Replacements in a nanobody against the thioesterase YigI

The target is the medium/long-chain acyl-CoA thioesterase YigI from Pseudomonadota.

Target sequence: MNNKPDRLSLEEIQANFDKSPSISTLGLQALSLDYEAAEITVRMPLNPSLERVAGTKQFHGGPIASFVDTVGDYAIGMLLGGGVPTINIRIDYLKPAVGDALTAVARVRRTGRTVTVVDIDVMNEQDQLVAMGRGTYATLVG
Starting nanobody sequence: EVQLVESGGGLVQAGGSLRLSCVASGIDVDEALLAWYRQPPGNERDWVATILGERIVYADSVKGRFTVSRDNAKNTLYLQMNSLEPEDTATYYCWDHDDKIWGQGTLVTVSS

Modelled complex:
Amino acid sequence: MNNKPDRLSLEEIQANFDKSPSISTLGLQALSLDYEAAEITVRMPLNPSLERVAGTKQFHGGPIASFVDTVGDYAIGMLLGGGVPTINIRIDYLKPAVGDALTAVARVRRTGRTVTVVDIDVMNEQDQLVAMGRGTYATLVG
Amino acid sequence: EVQLVESGGGLVQAGGSLRLSCVASGIDVDEALLAWYRQPPGNERDWVATILGERIVYADSVKGRFTVSRDNAKNTLYLQMNSLEPEDTATYYCWDHDDKIWGQGTLVTVSS
């Protein structure tokens, strides 16, 4: 039996974003969480390294994919005291992601002993859906 | 339909032990994201522990004293409570996260 210290707080999630070599490049800001709803909201401010083309303020699809994967992972990981490996993600890019920040909301859809399914919506600052994803995460045995 | 039925509550002296059961139907305890919560008299419901598969997470207030387990053949989730303290007095509930279902609760009273 493997005991974890506690569910992840918003502060701990932010610290993990800041410590991770890869995730930290995204500059993520953990905004809110709801343990009972299994929902987390995270903001990704624009910086020049995330642009598709310099000066356009359009986010590249790669950072958006990393954003979706990360936020989806924490929707279940926050309940389990730490992140879980990604099995797959699917992302639909629905409109150009232009602006100073994007916000992702991830919601757990179905849990299971071995896999958990999470839906992620990515919004611009005008609350328009610019991308959506689904992640499948390994909730591994032992 | 999903149902959760808790049992095993009662009166116990401080320092004592008690095991609660949560019998599930309509879901498999082996697969489900389940939790124990408790509601002290006159207070809000507090999270106690969460289980999914082999992963178990405990609230700081119960670590080292409470243990979650399950019996898949009986489709039952257990909460073993040791070193009980008066502040553990509460109605204990099991929670099925995906279906948003609470059990009816079982009262645990810890006397000093």

No binding has been measured for any design described here: the structures and the outcomes alike are computed predictions. Residues are numbered sequentially along each chain.

The first mutant carries V57I, in the second CDR loop of the binder. Val57 packs on Asp6, Arg7 and Leu80 of the target. The replacement is predicted to have no real effect on binding, and the starting design remains the best design so far. Ile57 keeps Arg7 and Leu80 but loses Asp6, while the binder's Tyr37, Trp95 and Lys100 gain small contacts elsewhere. Valine and isoleucine are both branched, nonpolar side chains, which probably explains why so little changes.

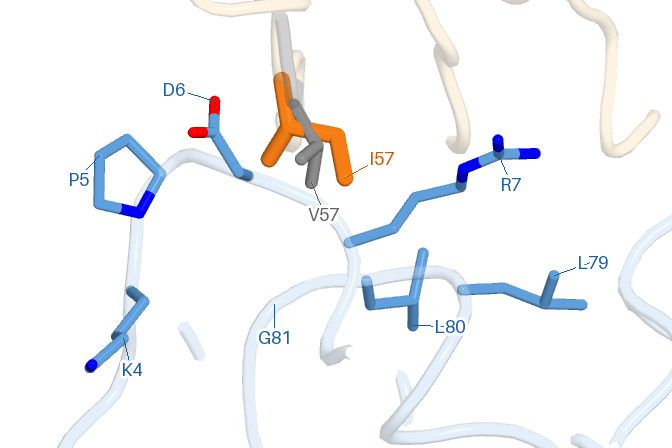
Close-up of V57I, with the old side chain in gray, the new one in orange and target residues, among them Asp6, Arg7 and Leu80, in blue. Each close-up shows one of several predicted models, with close polar atoms joined by dashes; the text goes by what most predictions agree on, which may be fewer bonds.

The next mutant combines E31D, in the first CDR loop, with W95N, in the third. Glu31 forms a salt bridge with the target's Arg113 and hydrogen bonds to its backbone, through both side chain and backbone; Trp95 only grazes the target's Glu36. The predicted grip of the E31D, W95N variant on the target is looser than before, so neither replacement is kept. Asp31 retains only a side-chain hydrogen bond to the backbone of Arg113, and Asn95 has no lasting contact. The shorter acid may reach Arg113 less well, but the pair does not show which replacement does the harm.

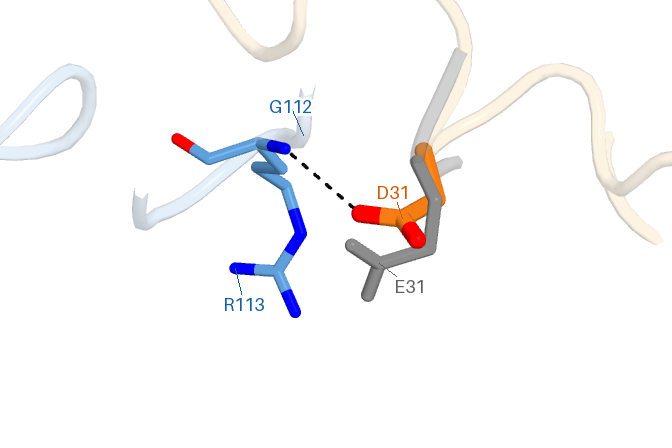
Close-up of E31D beside Gly112 and Arg113 of the target.

Three replacements come together in the following mutant: A32S in the first CDR loop, R55N in the second and D98L in the third. Ala32 lightly touches the target's Thr111, and Arg55 packs on Leu80. Asp98 forms a salt bridge with Arg110 and hydrogen bonds to Thr111, and packs on both. The binder is altered by all three, and its grip on the target is thereby tightened, according to the prediction. All three are carried forward. Ser32 changes little at its own position. Asn55 packs on Leu80 and Val141 and hydrogen bonds to the backbone of Thr139, whereas Leu98 gives up the polar contacts and packs on Val108, Arg109 and Arg110. The new contacts of Asn55 are a plausible source of the gain, though the three are not separated.

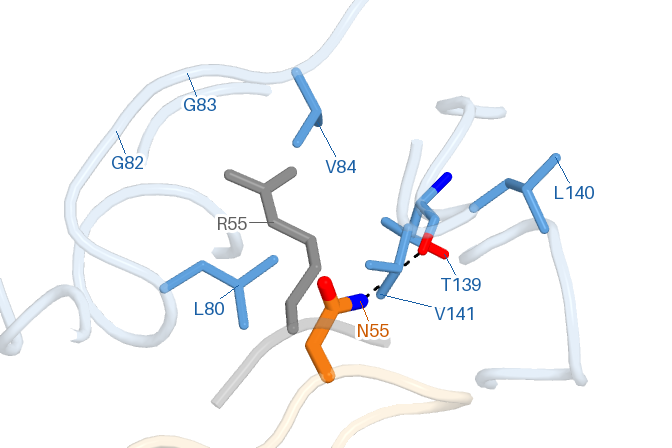
Close-up of R55N, with Leu80, Thr139 and Val141 of the target.

H97L is then made alone in the third CDR loop. His97 packs on the target's Glu36 and hydrogen bonds to the backbone of Tyr35 and Glu36. Against the target, the replacement is predicted to be favorable, and Leu97 joins the best design so far. It packs on Glu36 without any hydrogen bond. The gain therefore does not come from added polar contacts; possibly a nonpolar side chain pays less than histidine for leaving water.

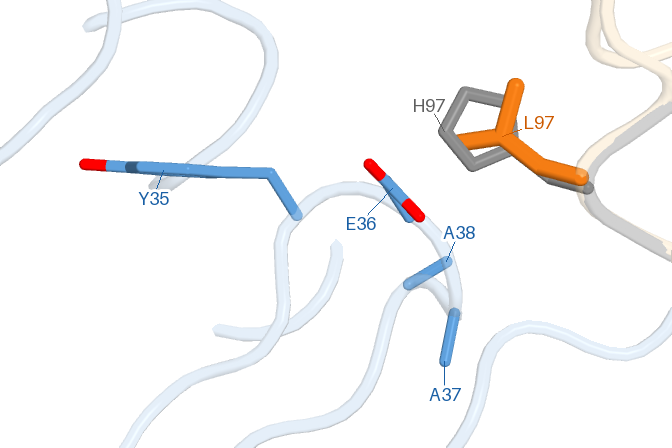
Close-up of H97L, with Tyr35, Glu36, Ala37 and Ala38 of the target.

D99N, also in the third CDR loop, removes a negative charge from a residue that has no lasting contact with the target. The D99N variant's predicted grip on the target is no tighter or looser than before, and Asp99 stays. Asn99 makes no lasting contact either, which is consistent with a side chain that lies away from the interface.

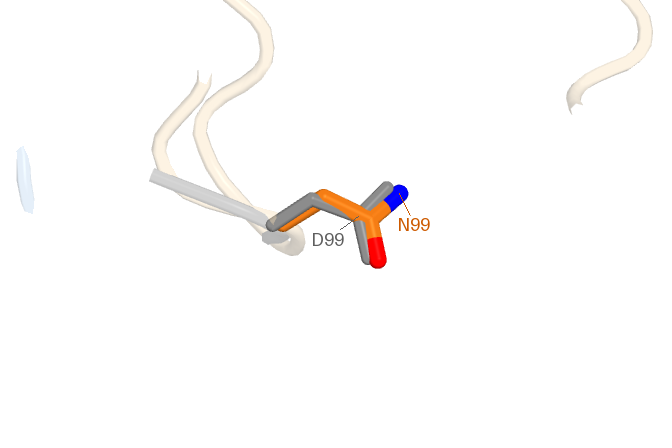
Close-up of D99N, where no target residue is near enough to be drawn.

The next mutant joins I56L, in the second CDR loop, to L98D, which restores the original aspartate in the third. Ile56 has no lasting contact, and Leu98 packs on the target's Val108, Arg109 and Arg110. With the binder altered by I56L and L98D, its grip on the target is predicted to be tightened, and both are carried forward. Leu56 merely grazes Asn2 and Lys4. Asp98 regains its salt bridge with Arg110 and its hydrogen bonds to Thr111, and Glu31 and Leu33 form backbone hydrogen bonds to Arg113 and Thr111. The opposite charges of Asp98 and Arg110 offer a likely reason, although I56L is not tested apart.

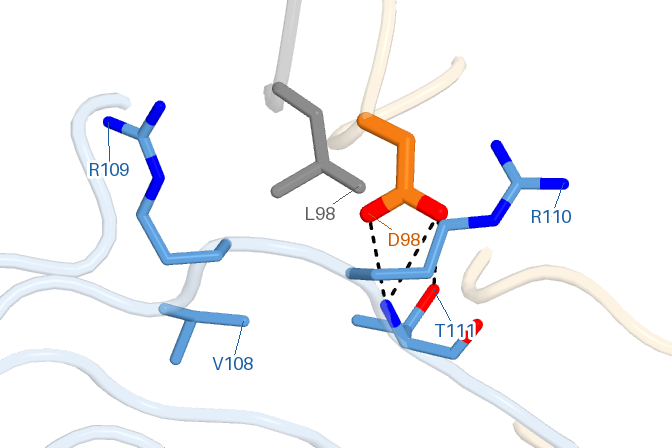
Close-up of L98D, with Val108, Arg109, Arg110 and Thr111 of the target.

A59H, at the end of the second CDR loop, is paired with W95Y in the third. Ala59 lightly touches the target's Asp6, and Trp95 packs on Glu36. Against the target, the pair is predicted to be strongly unfavorable, and neither replacement is kept. His59 packs on Pro5, and Tyr95 still packs on Glu36 and adds a hydrogen bond to its backbone. These local gains do not explain the result; contacts lost elsewhere, such as that between the binder's Leu33 and the target's Leu79, may contribute.

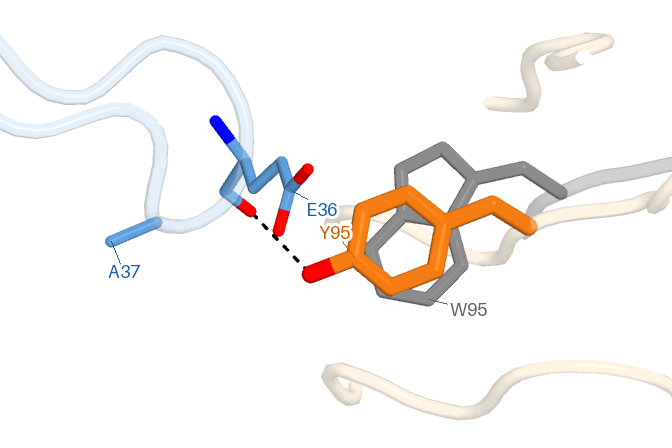
Close-up of W95Y beside Glu36 and Ala37 of the target.

Another mutant places T50M, V57L and Y58R together in the second CDR loop. Thr50 grazes the target's Leu79, Val57 packs on Asp6, Arg7 and Leu80, and Tyr58 lightly touches residues from Asn2 to Asp6. The triple variant's predicted grip on the target is looser than before, and the best design so far is unchanged. Leu57 keeps the contacts of valine, and Arg58 touches only Pro5 and Asp6. Met50 packs on Leu80, but the binder's Leu52 no longer does. The larger Met50 may simply displace its neighbor, though the three effects remain entangled.

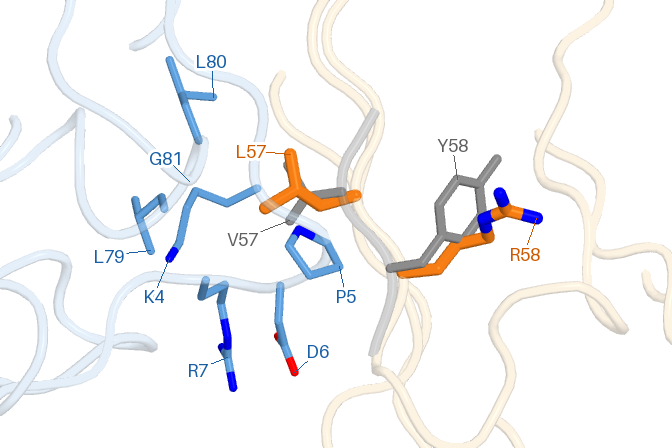
Close-up of V57L and Y58R, with Lys4, Pro5, Asp6, Arg7 and Leu80 of the target.

E31D returns, this time alone. In the best design so far, Glu31 pairs with the target's Arg113 through a backbone-to-backbone hydrogen bond. The binder is altered by E31D, yet its grip on the target is predicted to be kept as it was, and glutamate stays. Asp31 exchanges the backbone pairing for a side-chain hydrogen bond to the backbone of Arg113. Both side chains are acidic, which may be why the exchange is neutral. This also casts some suspicion on W95N in the earlier pair, although the surrounding design differs.

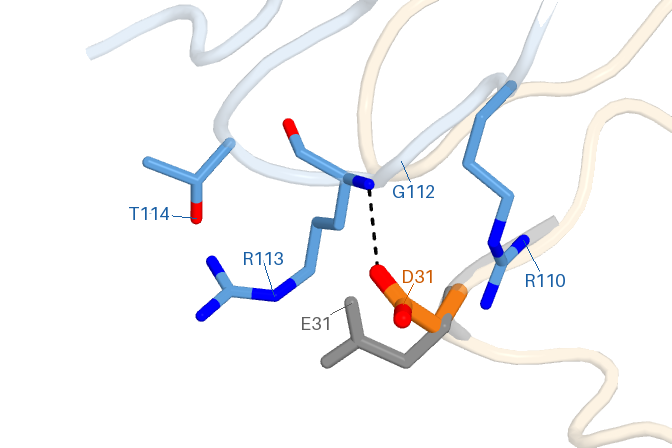
Close-up of E31D, with Arg110, Gly112, Arg113 and Thr114 of the target.

N55S, L97N and D99N are then combined. Asn55 packs on the target's Leu80 and Val141 and hydrogen bonds to the backbone of Thr139; Leu97 packs on Ala38; Asp99 touches nothing. Against the target, the combination is predicted to be strongly unfavorable, and it is set aside. Ser55 keeps only Leu80, Asn97 hydrogen bonds to the backbone of Glu36, and the salt bridge between Asp98 and the target's Arg110 disappears. Serine is shorter than asparagine and may not reach as far. D99N is neutral alone, so the other two are likelier causes, but they are not separated.

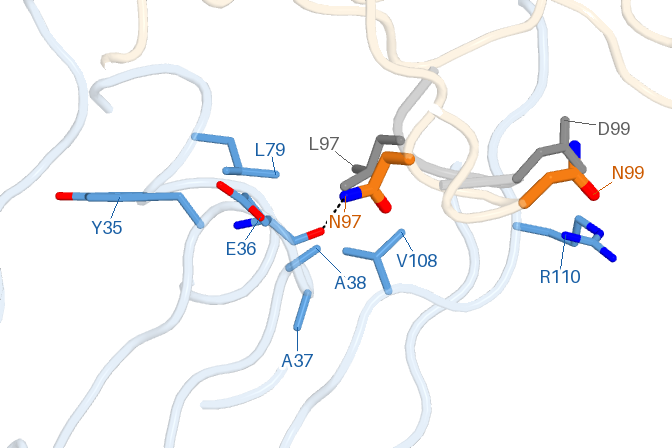
Close-up of L97N and D99N, with Glu36, Ala38, Leu79 and Arg110 of the target.

E31W puts a large aromatic side chain where Glu31 pairs with the backbone of the target's Arg113. The predicted grip of the E31W variant on the target is much looser than before, and glutamate is retained. Trp31 packs on Arg113, but the backbone hydrogen bond is gone, and the binder's Trp47, Leu52 and Val57 each lose a contact, with Asp6, Leu80 and Arg7 respectively. The bulk of tryptophan probably shifts the binder slightly out of place.

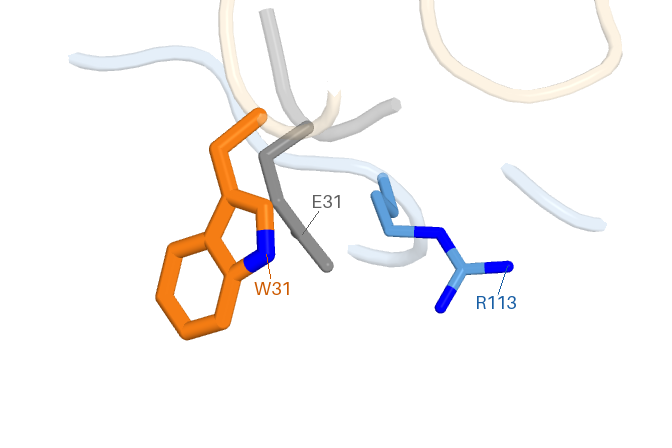
Close-up of E31W beside Arg113 of the target.

The next mutant carries L56V and V57L in the second CDR loop and L97Y in the third. Leu56 grazes the target's Asn2 and Lys4, Val57 packs on Asp6, Arg7 and Leu80, and Leu97 packs on Ala38. The binder is altered by all three, and its grip on the target is thereby greatly loosened, by prediction; none is kept. Val56 loses its slight contact, Leu57 adds Pro5, and Tyr97 packs on Glu36 and Leu79. The binder's Leu33 no longer packs on Leu79, perhaps because the larger Tyr97 crowds it. The share of each replacement is unknown.

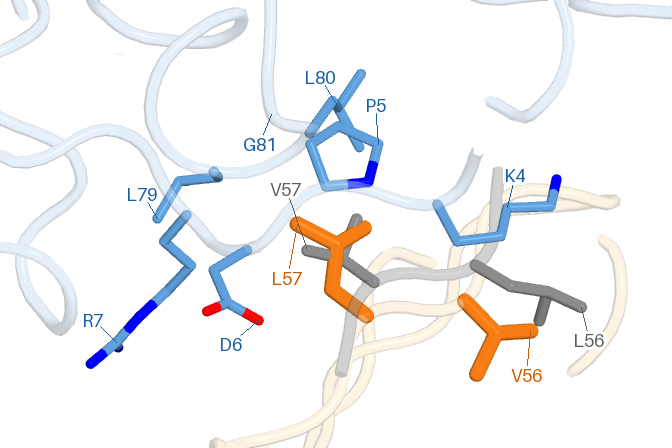
Close-up of V57L and L56V, with Lys4, Pro5, Asp6, Arg7 and Leu80 of the target.

D30I, A59Y and L97F touch three regions at once. Asp30, in the first CDR loop, forms a salt bridge with the target's Arg113; Ala59 grazes Asp6; Leu97 packs on Ala38. Against the target, the trio is predicted to be unfavorable, and the best design so far stands. Ile30 packs on Arg113 but cannot form a salt bridge, a likely part of the loss. Tyr59 still only grazes Asp6, and Phe97 packs on Glu36 and Leu79, while Leu33 again loses Leu79.

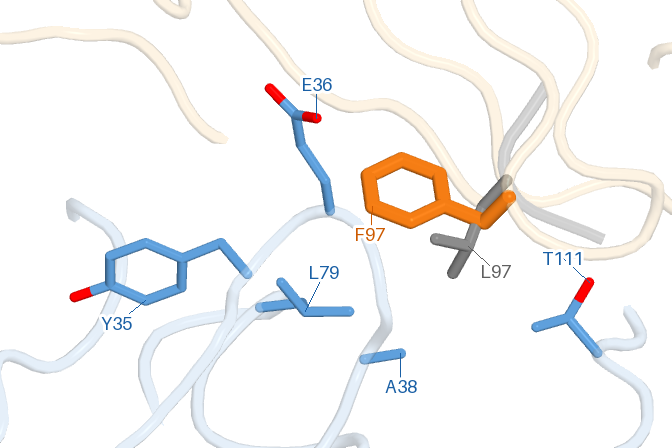
Close-up of L97F, with Glu36, Ala38, Leu79 and Thr111 of the target.

L52F, in the second CDR loop, is joined by L97H, which brings back the original histidine. Leu52 packs on the target's Leu80, Thr111, Gly112 and Thr139, and Leu97 on Ala38. The L52F, L97H variant's predicted grip on the target is much looser than before, and both leucines stay. Phe52 also reaches Ile76 and Thr116, and His97 hydrogen bonds to the backbone of Glu36 and Ala37, so the new contacts do not explain the result. The lost ones may: Glu31 gives up its backbone bond to Arg113, and Asn55 its packing on Val141.

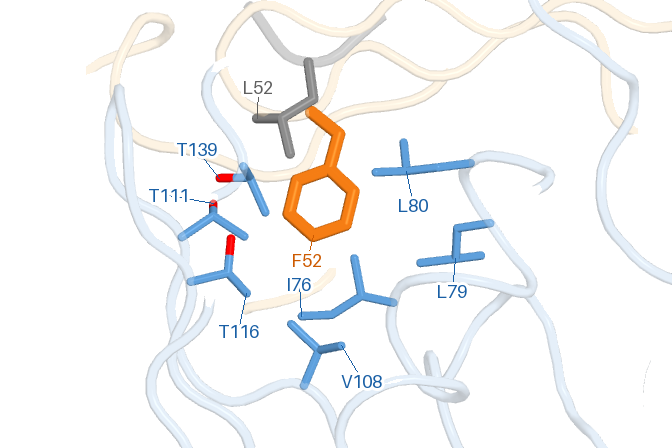
Close-up of L52F, with Ile76, Leu80, Thr111, Thr116 and Thr139 of the target.

A59Q and K100D are made together. Ala59 grazes the target's Asp6, and Lys100, in the third CDR loop, packs on Ala37. With the binder altered by this pair, its grip on the target is predicted to be greatly loosened, and neither is kept. The computed placement of this variant is too uncertain for new contacts to be read. A negative charge at position 100, close to the target's Glu36, may be repelled, but A59Q is not excluded as a cause.

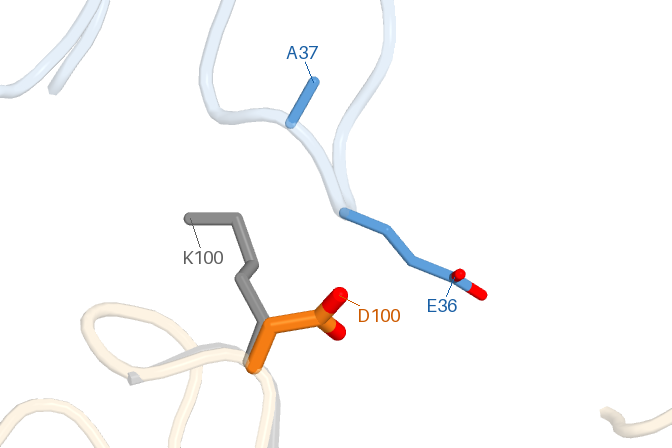
Close-up of K100D, the variant laid onto the earlier design's pose, with Glu36 and Ala37 of the target.

The overall best is therefore the design reached with I56L and L98D. It differs from the start by A32S, R55N, I56L and H97L, has the original Asp98, and is predicted to bind far better than the starting nanobody.

Final nanobody sequence: EVQLVESGGGLVQAGGSLRLSCVASGIDVDESLLAWYRQPPGNERDWVATILGENLVYADSVKGRFTVSRDNAKNTLYLQMNSLEPEDTATYYCWDLDDKIWGQGTLVTVSS

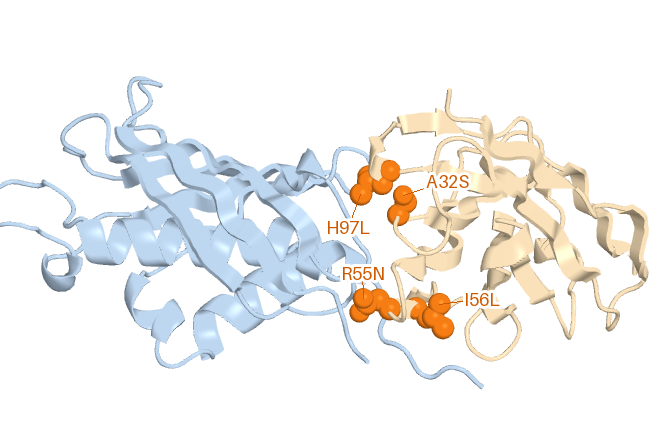
The whole final complex, with the target in pale blue, the binder in pale orange and the side chains that differ from the start as orange spheres.

Taken together, the predictions favor a binder that meets the target's Arg110 and Arg113 with acids and its Leu79 and Leu80 with fitted nonpolar side chains. At position 31 either acid serves, whereas tryptophan does not. Asp30 and Asp98 suit the arginines, though Leu98 also appears in an improved combination, so that preference is not absolute. Position 97 favors leucine: it improves on histidine alone, and every combination that replaces it is predicted to do worse. Position 57 accepts valine or isoleucine; leucine there is seen only in weakened combinations. Asn55 is favored for its contacts with Thr139 and Val141, and Leu52, Trp95 and Lys100 are best left in place, though no replacement at these four positions is tested alone. Larger side chains at position 59 appear only in losing combinations, and position 99 matters little. What the predictions advise against is bulk beside Arg113, and trust in a new contact that costs established ones elsewhere.